# Reading a minibinder's interface with a bacterial UBP-type domain

The binder covers a patch of loops and neighbouring strands where exposed tryptophans lie among polar and charged side chains. This surface belongs to a bacterial UBP-type domain-containing protein. Every structure and binding change here is a computed prediction, unconfirmed by measurement.

Target sequence: MVTTCTHLGEARILTTDKDYCEECVKSGSQWVHLRLCLTCGHVGCCDSSPNRHASRHFHETSHPLARSIEPGEHWVWCYADDVMAGEIAS

Starting minibinder, 90 residues: QNEDEIIEETVDFLREQVSESMADNFESHFRKFLAMLKKYRATGGKDPKIEKKYIKMHFNVMEIIEYLERNAKDKKEARKKLAILEKMMQ

Predicted starting complex, target first:
């Protein structure tokens, strides 16, 4: 189900060439899946990962939206509202 | 053999087959999900807040299982052992 959230107009960055978690690489850590911050372009590991860098990024910056960048996934998560906020057209 | 022993043996196998970090991460997510599953069943699936958490936690565990199956040295044995644990999720 797609839910409209109040933050969707804040998206500025929709794609990335990065295929790694920025923080995990620095520490030599592993990740499960990656999320792209739609405000600033930060790429961090998901909440299924040991380090959860994408949600830590939200807590540090208040940037509310992140999208999955896994192949075939187009959904956007809003950390501020704790909901699936929509999808990015592929 | 009880569920706790099966979980411990599978996690030990995954620690050797994938990594200590990812095996420990899986155990944490899996055990928390089993606790959530009991809550979900106790409410008959009728508490929206518990249902929302259940869905998110189930999704996270399945992401980790997919990662573990893909990254294990012995993928056939990993799939066999994880399939047993997946039955506990139902």

The binder's second helix lies against target Q30–V32 and the S48–P50 loop. Its third helix also meets that loop and reaches target H33, R35, W75, W77 and D82. Each step changes the binder and is compared with the parent sequence, the best design so far.

## K56H and F59Y

Do K56H and F59Y compromise recognition of the target? Yes, predicted recognition suffers greatly. In the third helix, K56 rests on target W77 and forms a salt bridge with target D82, while the shorter histidine holds neither. F59 lies against target W75, which tyrosine only grazes. Either loss could be responsible.

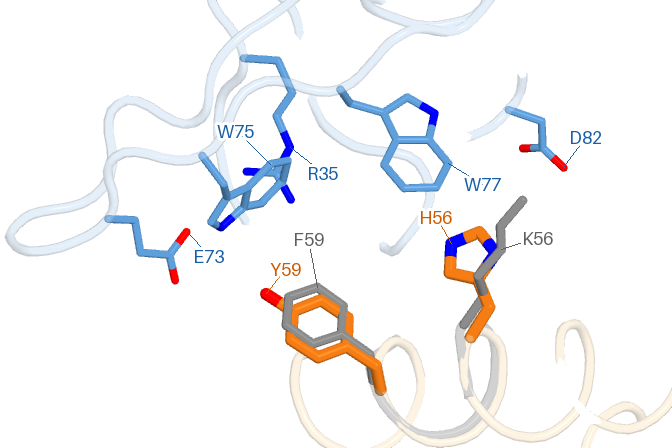
K56H and F59Y near target W75, W77 and D82, with old side chains gray, new ones orange and target residues blue. These views use one predicted model apiece and draw its polar contacts as dashes; only those that persist from model to model count as bonds in the text.

## S19Q and F59H

Does the S19Q/F59H variant gain or lose affinity? It loses a great deal of predicted affinity and docks differently. Loop residue S19 hydrogen-bonds to target Q30, whereas Q19 meets target E73–W75 and E87. H59 leaves target W75 for target M1. The new contacts apparently cannot replace the original arrangement.

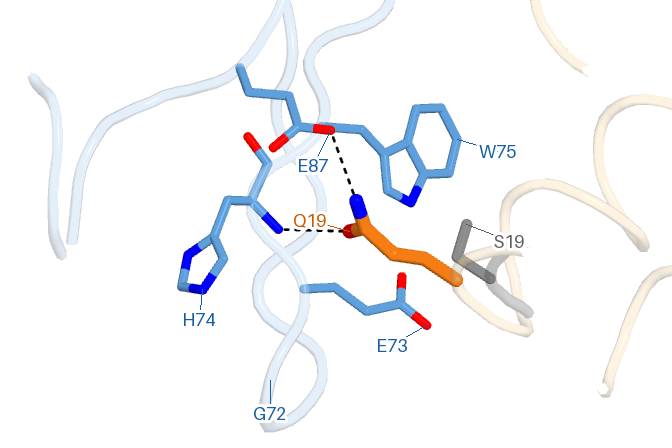
S19Q near target E73, H74, W75 and E87, with the designs superimposed.

## E63V

How's binding affected by E63V? Very negatively, in the prediction, and no reliable pose emerges. From the third helix, E63 hydrogen-bonds to target H33 and S48 and pairs with target R35. Valine can do none of this, which suggests that these polar links anchor the helix.

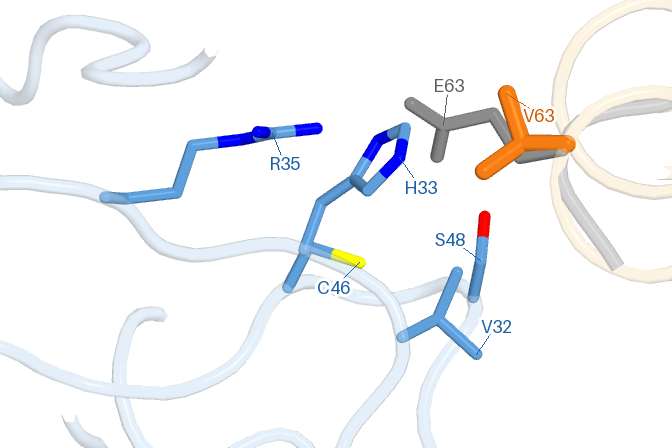
E63V superimposed on the parent's pose near target H33, R35 and S48.

## I64M

Does binding survive I64M intact? No, it is predicted to weaken sharply. Both side chains touch target S48 from the third helix, but the pose shifts and binder Y67 loses its hydrogen bond to target Q30. Long, flexible methionine may seat the helix less well than branched isoleucine.

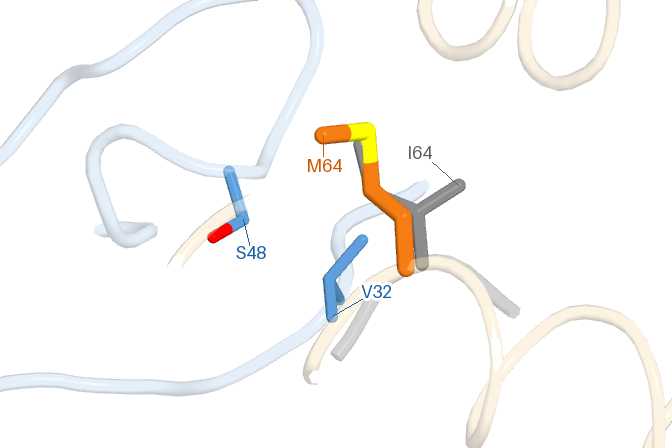
I64M beside target V32 and S48.

## S21E

Does S21E compromise recognition? No, predicted recognition improves. In the second helix, S21 scarcely reaches target P50. The longer glutamate lies against target S29 and P50 and hydrogen-bonds to S29 and the Q30 backbone. That reach seems to outweigh the contacts lost between binder M22 and target V32, and binder Y67 and target Q30. S21E joins the parent sequence.

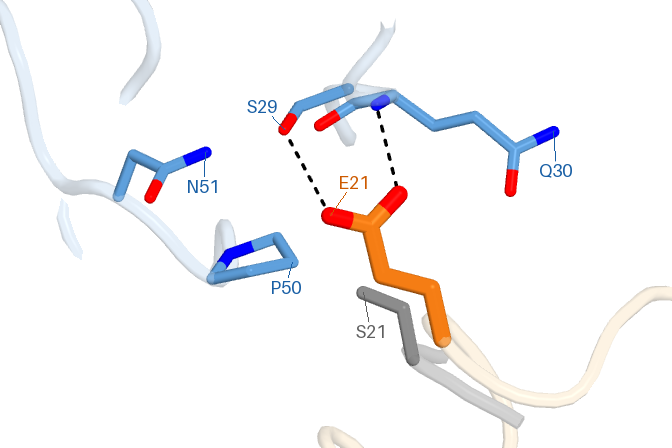
S21E beside target S29, Q30 and P50.

## S19G and E66R

Does the S19G/E66R variant gain or lose affinity? Neither; predicted affinity is roughly conserved. Glycine gives up the hydrogen bond to target Q30, and in the third helix arginine loses E66's faint touch on target H33. Binder M22 regains target V32 and binder R70 bonds to target H33, perhaps compensating. Neither change is kept.

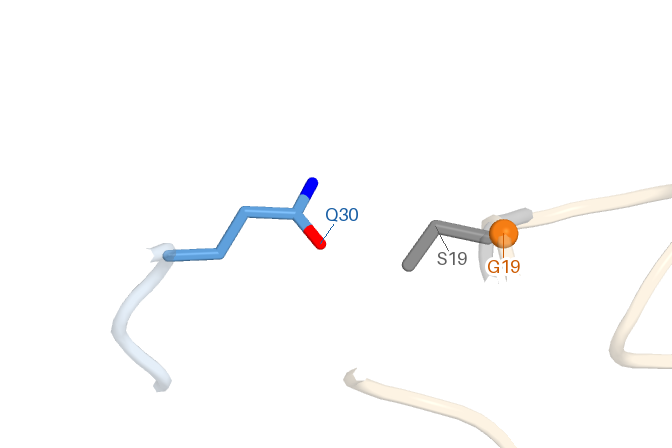
S19G beside target Q30.

## N25K

How's binding affected by N25K? Predicted binding falls steeply, with no trustworthy pose. In the second helix, N25 hydrogen-bonds to the backbone of target S48 and rests on target P50. A long, charged lysine probably cannot reproduce that close fit.

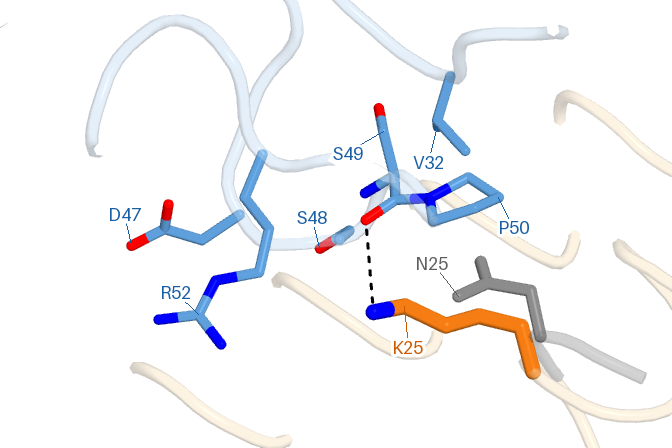
N25K near target S48, S49 and P50.

## N25Q and I64V

Does binding survive N25Q and I64V intact? No, it is modelled as much weaker. Q25 still touches target P50 and bonds to the backbone of target S48, adding that of S49. V64, like isoleucine, touches target S48. These contacts do not explain the decline.

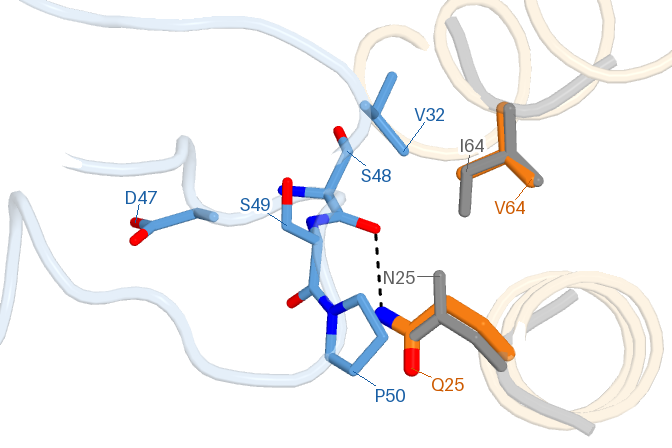
N25Q and I64V around target S48, S49 and P50.

## E21D and K56A

Do E21D and K56A compromise recognition? Yes, severely, according to the prediction. Aspartate, one carbon shorter, loses E21's hydrogen bonds to target S29 and Q30 and only brushes P50. Alanine abandons target W77 and D82, and binder S19 lets go of target Q30. Both shortenings plausibly contribute.

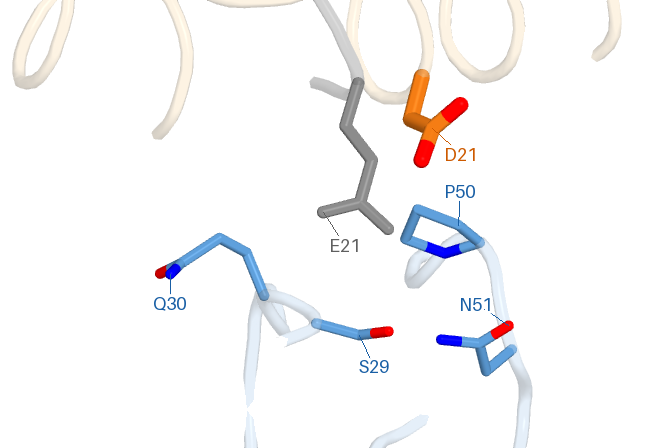
E21D near target S29, Q30 and P50.

## N25E

Does the N25E variant gain or lose affinity? It loses predicted affinity by a wide margin. Glutamate touches target S49 and P50 but drops the bond to the S48 backbone, and binder E21 and H29 also lose packing. Asparagine's amide can donate a hydrogen bond and a carboxylate cannot. Since glutamine also appears in a poor variant, length may matter too.

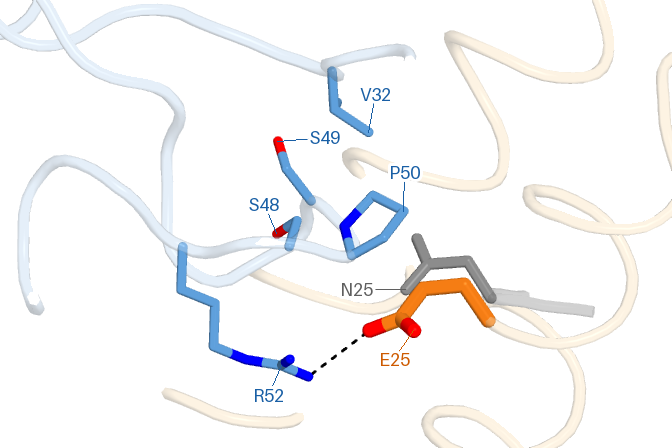
N25E beside target S48, S49 and P50.

## K56L and Y67T

How's binding affected by K56L and Y67T? It isn't, really, in the prediction. Leucine gives up the salt bridge to target D82 but stays on target W77, unlike histidine or alanine. Farther along the third helix, threonine keeps Y67's contact with target V32 and adds a bond to its backbone. Covering W77 may matter more than charge, though T67 could be offsetting a loss. The parent sequence stays.

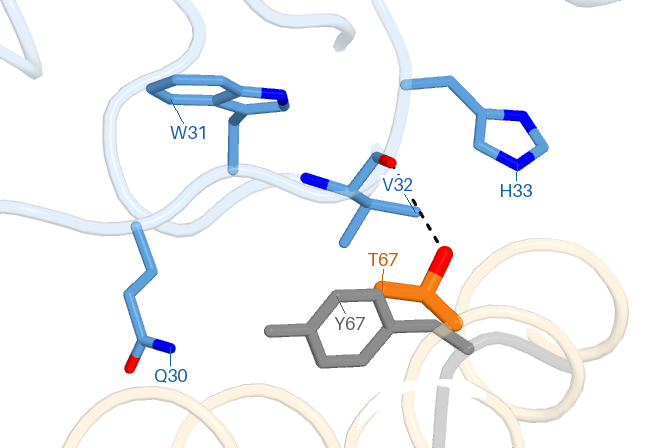
Y67T near target W31, V32 and H33.

## E63D and I64L

Does binding survive E63D and I64L intact? No, it is predicted to weaken. D63 keeps the hydrogen bonds to target H33 and S48 but loses the salt bridge to R35, probably for lack of reach. L64 still touches target S48, while binder K56 and F59 come off the target's tryptophans. The two changes cannot be judged separately.

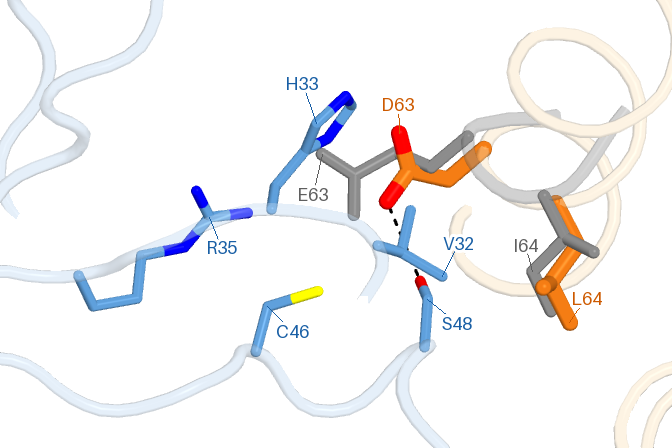
E63D and I64L near target H33, R35 and S48.

## S19Q

Does S19Q alone compromise recognition? No, predicted recognition is essentially unaffected, and the change is not kept. Glutamine leans on target Q30 instead of hydrogen-bonding to it. This tolerance points to F59H as the likelier problem in the earlier pair, although the parent sequence now carries E21.

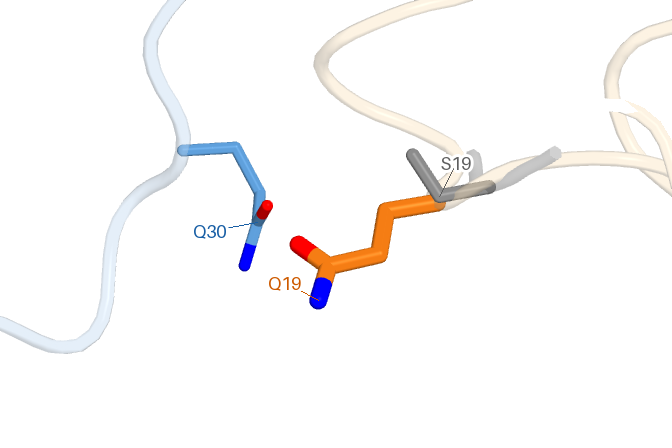
S19Q beside target Q30.

## K52S and F59Y

Does the K52S/F59Y variant gain or lose affinity? It loses predicted affinity. In the parent sequence, K52 of the third helix holds target D82 through a salt bridge and a backbone hydrogen bond, and serine keeps neither. Y59 stays on target W75, and binder K56 gains a salt bridge to target D47. Losing K52 is a plausible cause, but tyrosine may share the blame.

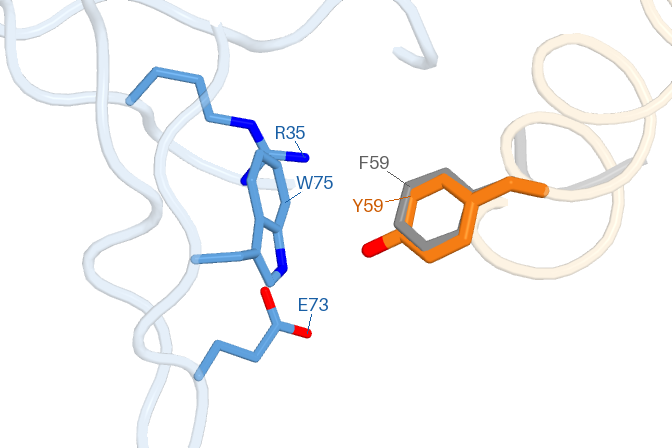
F59Y near target R35, E73 and W75.

## K56M and E63K

How's binding affected by K56M and E63K? The predicted effect is strongly negative, and no dependable pose is found. Methionine removes the charge that pairs with target D82, while K63 would put a positive charge near target R35. Given the earlier results with L56 and V63, the charge reversal is the stronger suspect.

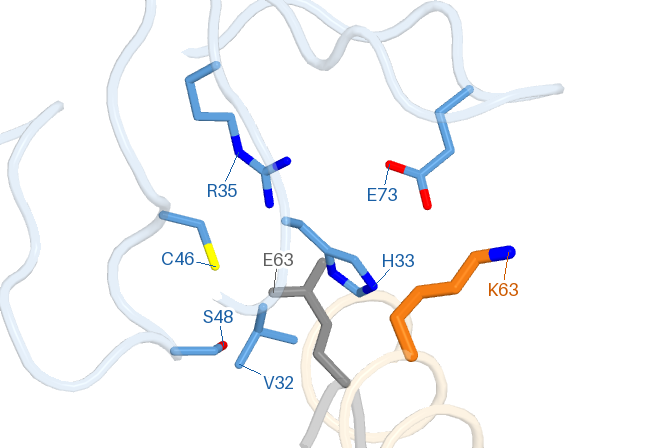
E63K near target H33, R35 and S48.

## N60D and Y67W

Does binding survive N60D and Y67W intact? Yes, and it is predicted to improve. In the third helix, D60 keeps asparagine's hydrogen bonds to target S48 and now touches target D47, despite their like charges. W67 stays on target V32 and adds a hydrogen bond to the target's W31 backbone, a role suited to its ring NH.

Both binder lysines lose their salt bridges to target D82, but K56 pairs with target D47, perhaps easing the repulsion, and K52 bonds to the target's D81 backbone. Neither change can be credited alone, and both join the parent sequence.

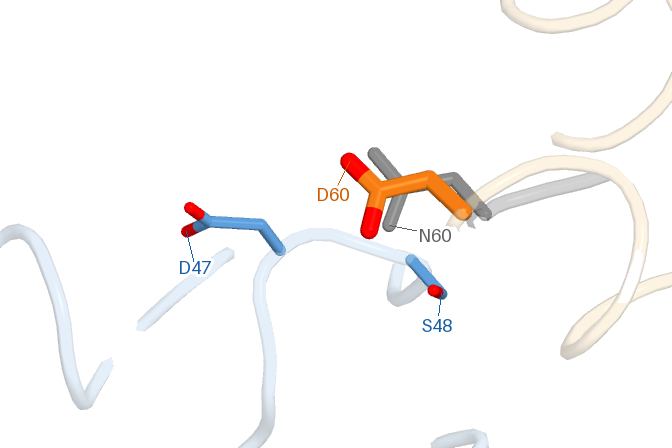
N60D beside target D47 and S48.

## E63Q and I64V

Do E63Q and I64V compromise recognition? Yes, predicted recognition declines. Neutral glutamine keeps the hydrogen bond to target S48 but loses the one to H33 and the salt bridge to R35. V64 still touches target S48, while binder H29 swaps a bond to target R52 for one to the S48 backbone. The missing charge probably matters, though valine may contribute.

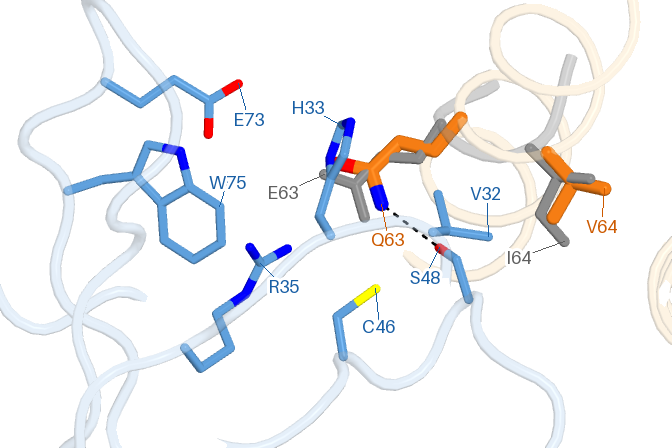
E63Q and I64V near target H33, R35 and S48.

## What this target wants from a binder

The best design carries S21E, N60D and Y67W. Its predicted binding is far better than the starting design's, and its interface is modelled with confidence.

Final sequence: QNEDEIIEETVDFLREQVSEEMADNFESHFRKFLAMLKKYRATGGKDPKIEKKYIKMHFDVMEIIEWLERNAKDKKEARKKLAILEKMMQ

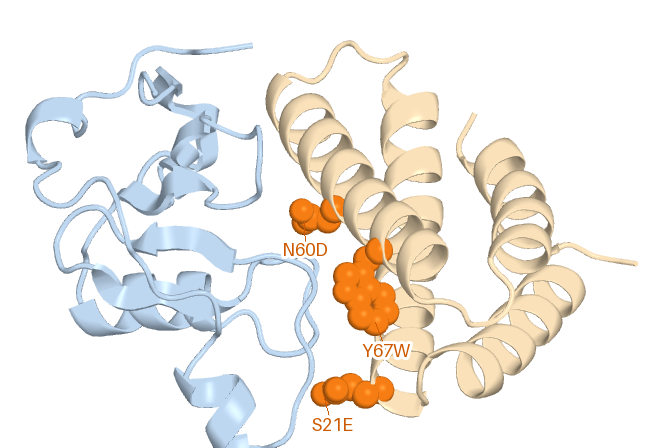
The final complex, with the target pale blue, the binder pale orange and the changed side chains as orange spheres.

The predictions favor a close fit around the target's S48–P50 loop: a short amide at binder position 25, isoleucine at 64, and a hydrogen-bonding side chain at 60, with M22 and H29 alongside. They favor glutamate at 21, to reach target S29 and Q30, and at 63, to link target H33, R35 and S48.

Along the rest of the third helix, they favor phenylalanine at 59 on target W75, lysine or possibly leucine at 56 on target W77, and lysine at 52 by target D81 and D82. Tryptophan at 67, against target W31 and V32, does well in combination with D60. Position 19 appears tolerant.

The predictions argue against replacing N25 or I64, shortening either glutamate, removing or reversing the charge at 63, and making position 59 more polar, although several of these lessons rest on paired changes.